The target was an ester cyclase from Haloferacaceae, possibly a single domain of it.

Target sequence: MRVADELWNKREYEVIKEEYDPLVEVHAFSDPDGIIGTDAVEEWARRYHDAFSDFHVELFDVTVRDDRVYGRYRLTGTHDGTLRSARGDIPATHRKMDTWGIVEARYEGGLCVEEWNSTVSMSMLSQFGVAPE

Starting nanobody (both chains numbered sequentially, with no antibody scheme): QVQLVESGGGSVQAGGSLRLSCAASGYTDSIYSMAWFRQAPGKGDERVAVIRIGSGVSNYADSVKGRFTISQDNAKNTVYLQMNSLKPEDTALYYCASKPGSGFSSGYNNWGQGTQVTVSS

Predicted complex (target, then binder):
Amino acid sequence: MRVADELWNKREYEVIKEEYDPLVEVHAFSDPDGIIGTDAVEEWARRYHDAFSDFHVELFDVTVRDDRVYGRYRLTGTHDGTLRSARGDIPATHRKMDTWGIVEARYEGGLCVEEWNSTVSMSMLSQFGVAPE
Amino acid sequence: QVQLVESGGGSVQAGGSLRLSCAASGYTDSIYSMAWFRQAPGKGDERVAVIRIGSGVSNYADSVKGRFTISQDNAKNTVYLQMNSLKPEDTALYYCASKPGSGFSSGYNNWGQGTQVTVSS
Repeated sequence: MRVADELWNKREYEVIKEEYDPLVEVHAFSDPDGIIGTDAVEEWARRYHDAFSDFHVELFDVTVRDDRVYGRYRLTGTHDGTLRSARGDIPATHRKMDTWGIVEARYEGGLCVEEWNSTVSMSMLSQFGVAPE
Repeated sequence: QVQLVESGGGSVQAGGSLRLSCAASGYTDSIYSMAWFRQAPGKGDERVAVIRIGSGVSNYADSVKGRFTISQDNAKNTVYLQMNSLKPEDTALYYCASKPGSGFSSGYNNWGQGTQVTVSS
């Protein structure tokens, strides 16, 4: 899966325009107001890369059906930078993130046009010592 | 059930402006995002702008970025497409589409019939 490896693990941001529709809609818990377009996807990825110098995603149980790709993922990283978000910035805690999620991606014309990411966010926040108020 | 009706199309000289409207009716609380598409003669459909209803987060195709602006008036259940600096290549049937909340749909489930925009040299 090029996006997990090339974008998220290797920080090769040029893959975004190769794999995503220019107006892709990404649904992520981190950005409830919406992530729309390849420039927004790049900014989203850079926020996590800035926060975790060793950000890593592992995909498994990848299933392709018609125009859909499904997978489970594990996210790991050391929280050694500020994590910027719509809910506020989390300064570096130097704690380890190790969490899980599922992804569904819908394709049209060989490009991802819509993506749903569901990461176990409460586990991640607990790992940083930060809980929702 | 959502119905979408476009208006505001017409003929304009290159360099001119038009404002399109897409009025939604029916079960409008179900709408998560709306988009404008266009279909030029002999070409496939192109999505030119998308807006997340409520938050107003939006983006544009490269072909129109900087010239077109999508906006919403949620009191009127209407989105707009302000089209400035129009070019002959913008000539197309423009139509809007709506999508329900994430997890309810695999794409746009309501489509308008469209409004014609013609840009003369």

All structures and outcomes below came from computational prediction, and none was measured in an assay.

## Candidate 1: Ser33Asn/Ser58Phe

Ser33Asn/Ser58Phe yielded a binder predicted to be about equivalent to the starting nanobody, which remained the reference (the best design so far). In CDR1, Ser33 hydrogen-bonded to Glu25 on a target strand, and asparagine kept that bond. In CDR2, Ser58 only grazed target Ile36, and phenylalanine found no lasting partner. Binder Tyr108 picked up packing against Glu25, without evident benefit.

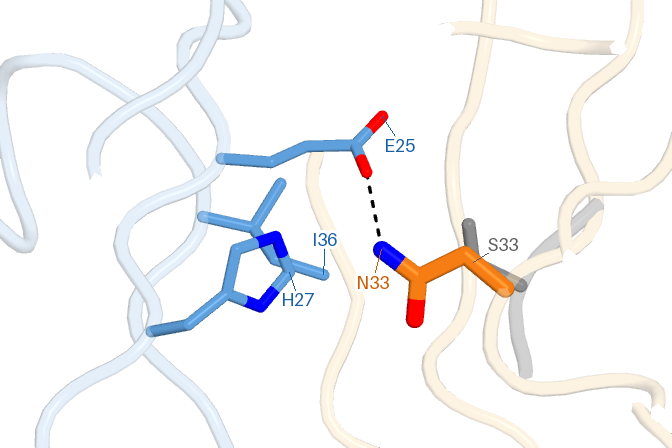
Ser33Asn with target Glu25, His27 and Ile36; close-ups show the old side chain in gray, the new one in orange and target residues in blue. In every panel, a dashed line is a polar contact in that particular model; only those that persist from model to model count as bonds in the text.

## Candidate 2: Tyr32Arg/Tyr108His

Tyr32Arg/Tyr108His was predicted to be roughly neutral for binding and was not kept. Tyr32 in CDR1 had stacked against and hydrogen-bonded to target His27, while Tyr108 in CDR3 had bonded to target Glu25. Neither replacement held a contact. Binder Ser102 also left His27, and Ser106 lost its bond to target Arg68. The contacts did not explain why these losses cost so little.

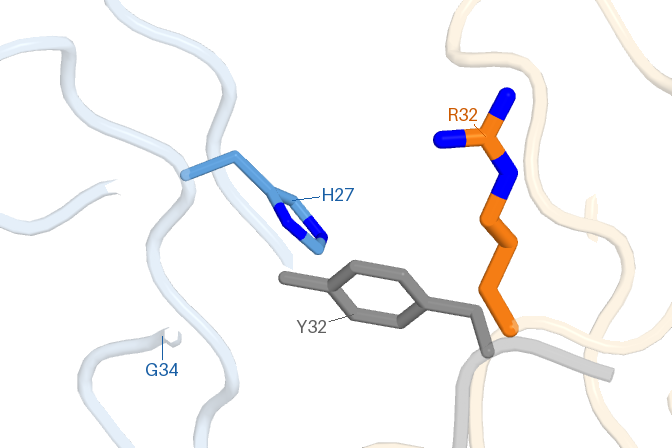
Tyr32Arg with target His27 and Gly34.

## Candidate 3: Ser33Asp

In the computational screen, Ser33Asp was predicted to weaken binding, so serine stayed. The variant could not be placed reliably on the target, leaving its contacts unknown. Serine and asparagine can both donate a hydrogen bond to target Glu25, whereas aspartate normally cannot, and its negative charge probably repelled the glutamate.

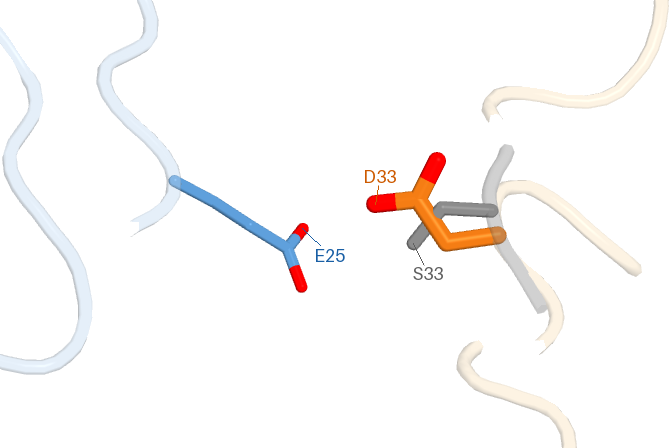
Binder substitution Ser33Asp with target Glu25.

## Candidate 4: Val50Leu/Gly103Asp

The model estimated that Val50Leu/Gly103Asp diminished binding, and the pair was dropped. Val50 in CDR2 sat against target Leu23, Glu25 and Ile36, but leucine lost Leu23. In CDR3, Asp103 gave up glycine's faint touch on target Trp116. Binder Arg52 gained packing against target Asp33, while Ser55 and Val57 lost contacts with it, and Lys99 stopped packing against target Glu114. The larger leucine may have displaced CDR2, though either substitution could have been responsible.

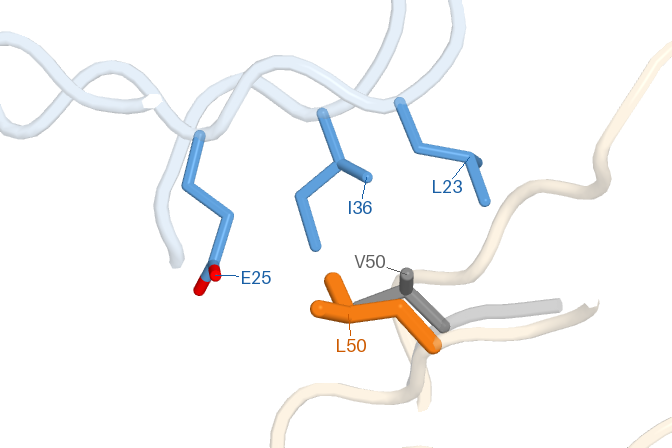
Val50Leu with target Leu23, Glu25 and Ile36.

## Candidate 5: Ser55Leu

For Ser55Leu, the computed result was a loss of binding relative to the reference, which stood. Ser55 in CDR2 had nestled against target Asp33 and hydrogen-bonded to its backbone. No dependable binding geometry emerged for the variant, but a bulky side chain without a hydroxyl was plausibly a poor match for this polar loop.

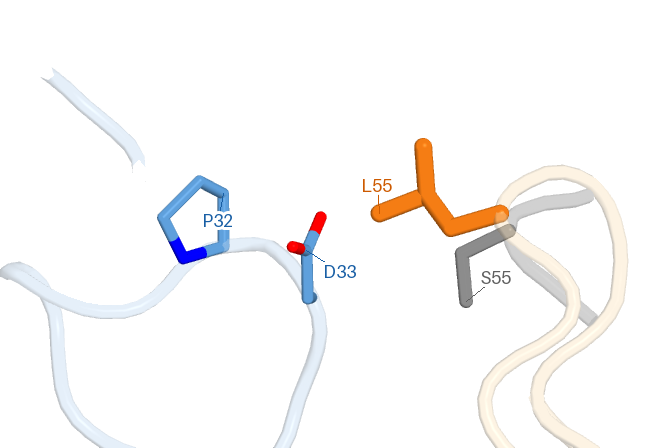
Ser55Leu with target Pro32 and Asp33.

## Candidate 6: Ile51Val/Ser106Glu

Ile51Val/Ser106Glu yielded a binder predicted to be tighter, and it became the reference. Position 51 in CDR2 only brushed target Ile36, before and after. In CDR3, Ser106 had hydrogen-bonded to target Arg68 and, through its backbone, to target Arg106. Glu106 touched both only lightly, while the backbone of binder Ser105 gained a bond to Arg68. A negative charge near two arginines may have helped, although no salt bridge appeared and neither substitution was tested alone.

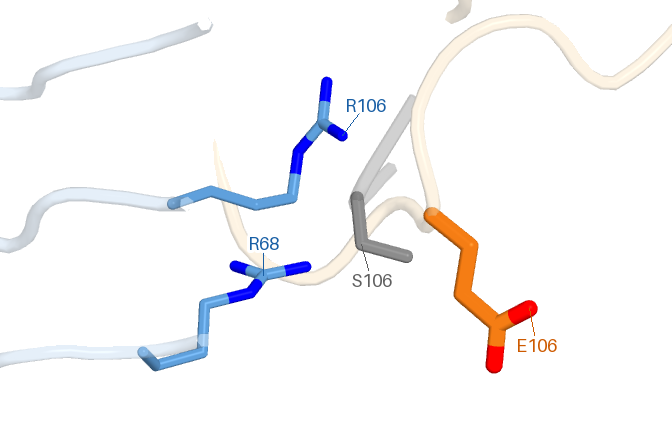
Binder substitution Ser106Glu with target Arg68 and Arg106.

## Candidate 7: Asn59Arg

Applied to the new reference, Asn59Arg was predicted to be strongly detrimental to binding and was discarded. Asn59 in CDR2 lay against target Leu23 and Ile36, hydrogen-bonding to the Ile36 backbone and to Asp39. Arginine kept the Ile36 contacts and reached target Gly37, but lost Leu23 and Asp39. Binder Val50 also came off Ile36, and Ser55 and Val57 lost contacts with target Asp33. Despite the nearby acid, arginine was apparently too long to fit without disturbing its neighbors.

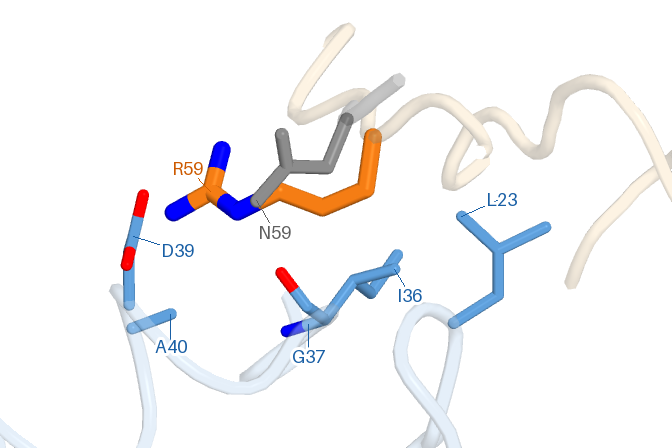
Asn59Arg with target Leu23, Ile36, Gly37, Asp39 and Ala40.

## Candidate 8: Gly103His/Gly107Gln

The screen predicted that Gly103His/Gly107Gln would weaken binding greatly, so both CDR3 glycines stayed. Gly103 had skimmed target Arg68, Glu104 and Trp116, whereas histidine skimmed only Trp116. Gln107 lost glycine's light contact with target Arg106. Binder Glu106 gained a salt bridge to Arg68, but the Ser105 backbone bond to that residue disappeared. Glycine allows backbone shapes that other residues resist, so one or both replacements may have distorted the loop.

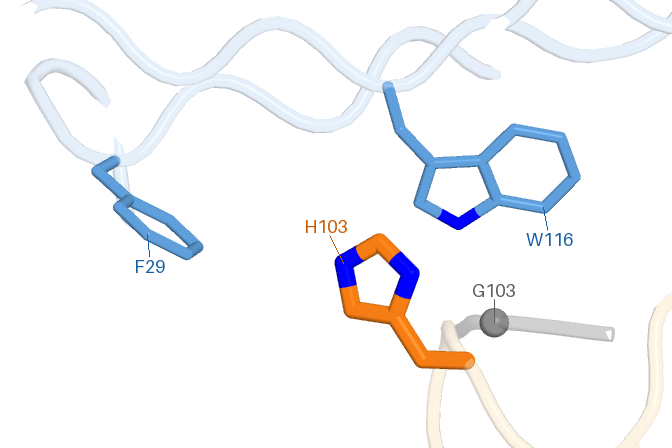
Gly103His with target Phe29 and Trp116.

## Candidate 9: Asn59Lys

By the model's estimate, Asn59Lys sharply diminished binding, and it was rejected. The complex was too uncertain to read contacts from. Like arginine, lysine is long and positively charged, and it probably could not reproduce the compact amide's hydrogen bonds to both target Ile36 and Asp39.

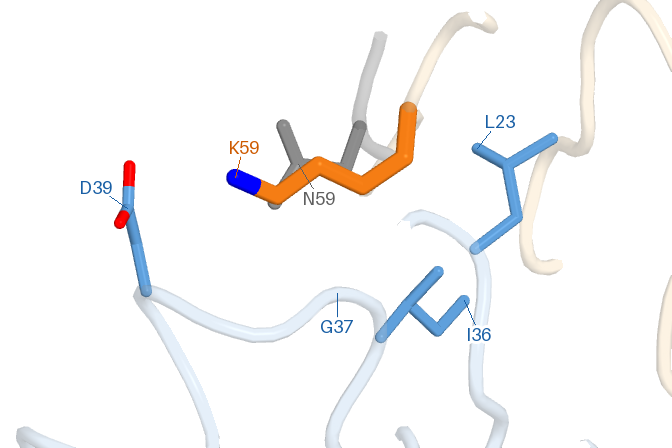
Asn59Lys with target Leu23, Ile36, Gly37 and Asp39.

## Candidate 10: Gly107Tyr

Predicted binding for Gly107Tyr showed a large loss against the reference, so glycine was retained. Tyrosine packed against target Arg106, which glycine had hardly reached, but the backbone bond from binder Ser105 to target Arg68 vanished. That bond had also gone in the variant carrying Gln107, suggesting that a bulky side chain here upset the shape of CDR3.

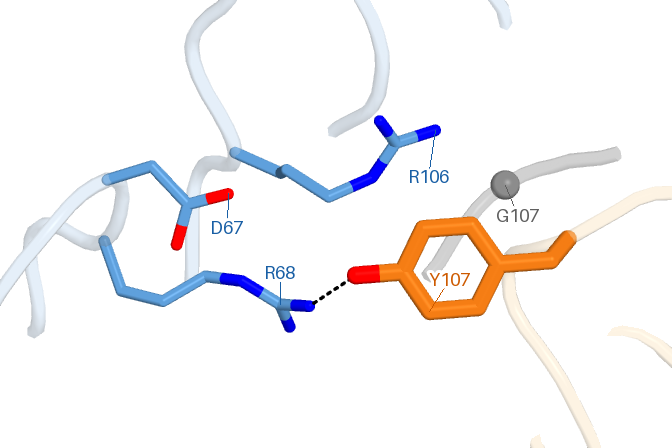
Gly107Tyr with target Asp67, Arg68 and Arg106.

## Candidate 11: Asn59Trp/Gly107Glu

Asn59Trp/Gly107Glu gave a binder expected to be far looser, and it was not carried forward. It had no trustworthy placement on the target. Tryptophan removed the amide that bonded to target Ile36 and Asp39, while glutamate replaced the glycine beside target Arg106. Both positions had already proved sensitive alone, so either could have accounted for the drop.

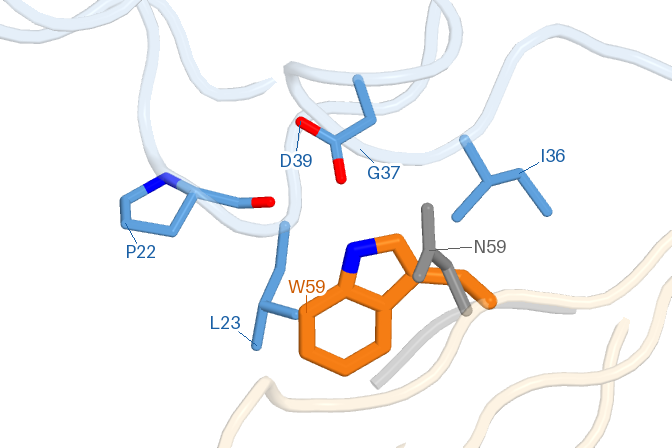
Asn59Trp with target Pro22, Leu23, Ile36, Gly37 and Asp39.

## Candidate 12: Asn59Lys/Phe104Asp

Asn59Lys/Phe104Asp was predicted to be highly detrimental to binding, leaving the reference unchanged. Phe104 in CDR3 had made no persistent target contact, and the variant's binding geometry was unresolved. Asn59Lys alone had caused a large loss, presumably by removing the bonds to target Ile36 and Asp39, so this showed only that Asp104 did not rescue it.

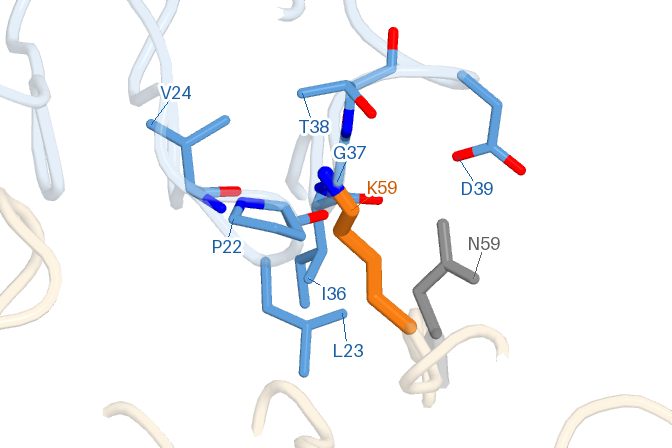
Asn59Lys, with the variant laid onto the earlier design's pose, beside target Pro22, Leu23, Val24, Ile36, Gly37, Thr38 and Asp39.

## Candidate 13: Tyr32Asn

In the screen, Tyr32Asn was predicted to strengthen binding, and it joined the reference. Asparagine gave up tyrosine's hydrogen bond and packing with target His27, keeping only a glancing contact, while binder Arg52 gained packing against target Asp33. The smaller CDR1 residue may have let CDR2 settle more closely. Candidate 2 had also suggested that the tyrosine was dispensable, although its large arginine, paired with His108, brought no gain.

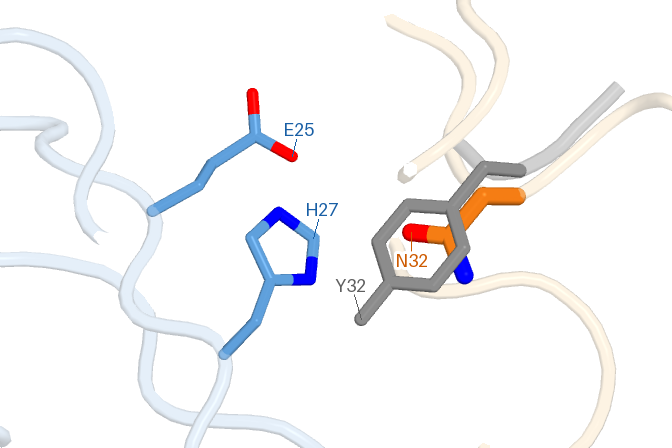
Tyr32Asn with target Glu25 and His27.

## Candidate 14: Gly103Pro

The model estimated that Gly103Pro boosted binding, and this variant became the reference. By now the Gly103 backbone hydrogen-bonded to target Arg68. Proline preserved that bond and laid its ring against target Trp116. The backbone of binder Gly101 gained a bond to target His27, and Glu106 formed a salt bridge with Arg68, though it also approached the like-charged target Asp67. Proline probably supplied a compact nonpolar surface and stiffened the loop. Aspartate and histidine would not have restrained the backbone that way, but neither had been tested alone.

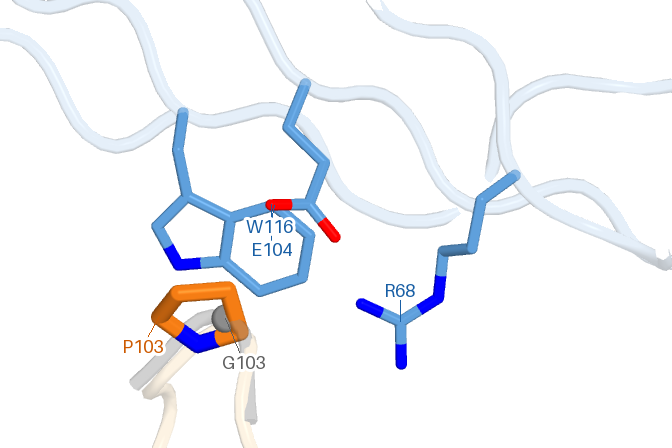
Gly103Pro with target Arg68, Glu104 and Trp116.

## Candidate 15: Val50Arg/Ser102Phe

For Val50Arg/Ser102Phe, the result was a large loss in predicted binding, and neither substitution was kept. No reliable complex was obtained. Arginine may have overfilled valine's place against target Leu23, Glu25 and Ile36, despite the acid there. Phenylalanine could equally have crowded CDR3, where Ser102 had just grazed target Trp116.

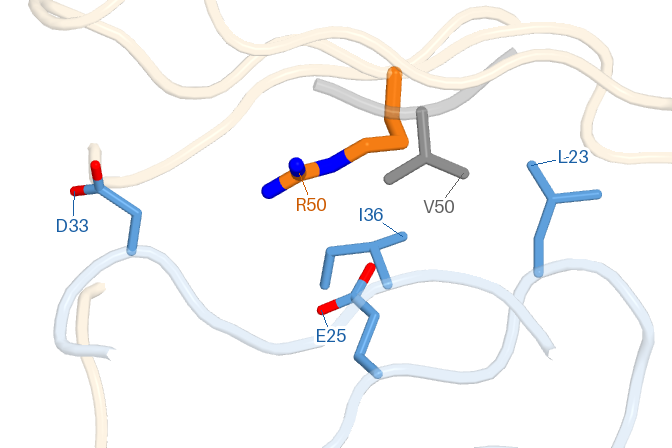
Val50Arg with target Leu23, Glu25, Asp33 and Ile36.

## Candidate 16: Arg52Val/Val57Arg

Arg52Val/Val57Arg, a swap within CDR2, yielded a binder modelled as looser and was set aside. Arg52 had packed against target Asp33 and hydrogen-bonded to the backbones of Pro32 and Asp33, whereas Val52 simply rested against target Ile36. Arg57 lost valine's Ile36 contact but gained a salt bridge to Asp33 and a bond to the target Gly34 backbone. Binder Val50 and Tyr108 both lost contacts with target Glu25. The new salt bridge apparently did not repay those losses.

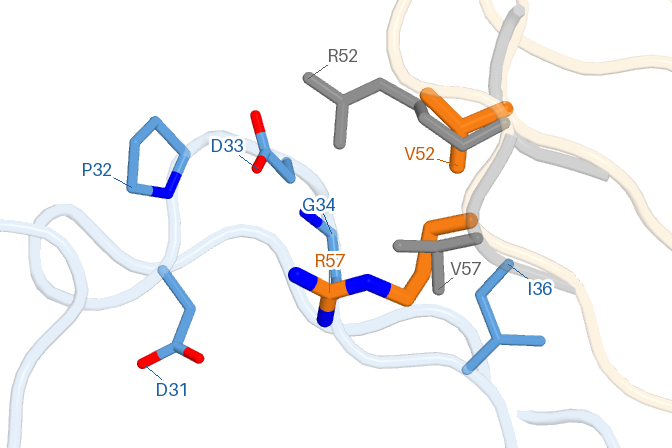
Arg52Val/Val57Arg with target Asp31, Pro32, Asp33, Gly34 and Ile36.

## Candidate 17: Asn32Leu/Ser102Val

Asn32Leu/Ser102Val was predicted to be detrimental to binding and was not adopted. Leu32 packed against target His27 more fully than asparagine had, while Val102, like serine, only brushed target Trp116. Binder Lys99 gained packing against target Glu114, but CDR3 lost its backbone bonds from Gly101 to His27 and Trp116 and from Pro103 to target Arg68. Either leucine's bulk or valine's branching may have nudged the loop out of place.

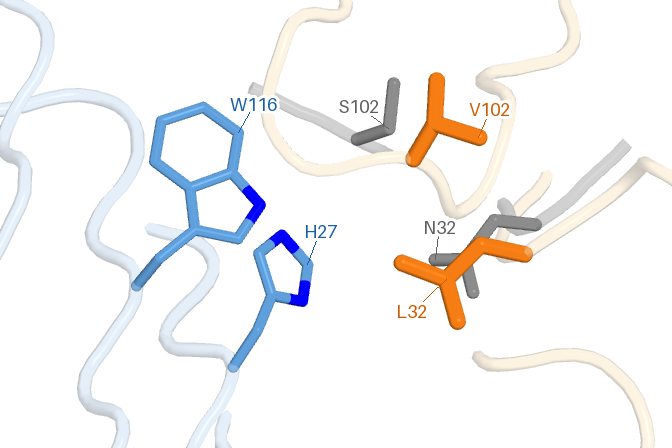
Asn32Leu/Ser102Val with target His27 and Trp116.

## The final design and what the predictions favor

The best design was candidate 14, carrying Tyr32Asn/Ile51Val/Gly103Pro/Ser106Glu. It was predicted to bind far better than the starting nanobody, and its interface was modelled with confidence.

Final sequence: QVQLVESGGGSVQAGGSLRLSCAASGYTDSINSMAWFRQAPGKGDERVAVVRIGSGVSNYADSVKGRFTISQDNAKNTVYLQMNSLKPEDTALYYCASKPGSPFSEGYNNWGQGTQVTVSS

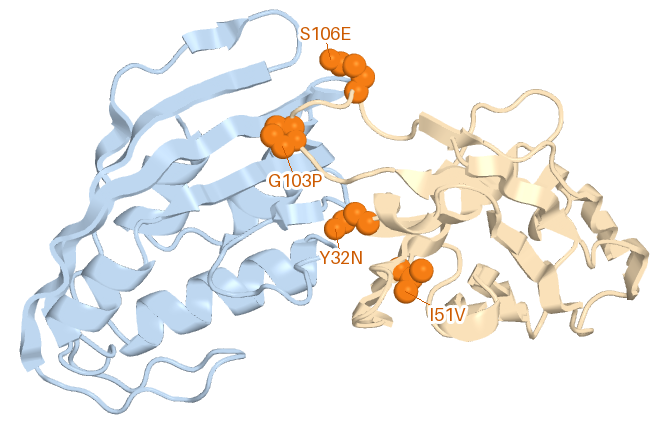
The whole final complex, with the target in pale blue, the binder in pale orange and side chains that differ from the start as orange spheres.

Around target Leu23 and Ile36, the predictions favor compact binder residues: valines at 50 and 57 and, most clearly, Asn59, whose amide reached both the Ile36 backbone and target Asp39. Along the target's Pro32 and Asp33 loop, they favor side chains that hydrogen-bond to backbone, as Arg52 and Ser55 did. Target Glu25 suits a neutral donor at binder position 33, either serine or asparagine, and it also accepted a bond from Tyr108. Three positive binder residues, never varied, supplied salt bridges: framework Arg47 to target Asp21 and Glu25, framework Lys65 to Asp39, and CDR3 Lys99 to Glu25 and Glu114.

Further along CDR3, the predictions favor a loop that presents its backbone to target His27, Trp116 and Arg68 through Gly101, Pro103 and Ser105. That goes with proline against Trp116, an acid at 106 near Arg68 (introduced together with Val51) and glycine at 107. In neighboring CDR1, a small polar residue is favored at 32.

They disfavor an acid at binder position 33, leucine at 55, long or bulky residues at 59 and bulk at 107. Larger residues at 50 and 102 also look unfavorable, though these were tested only in pairs. An added salt bridge or packing contact generally did not improve predicted binding when existing backbone hydrogen bonds were lost along the way.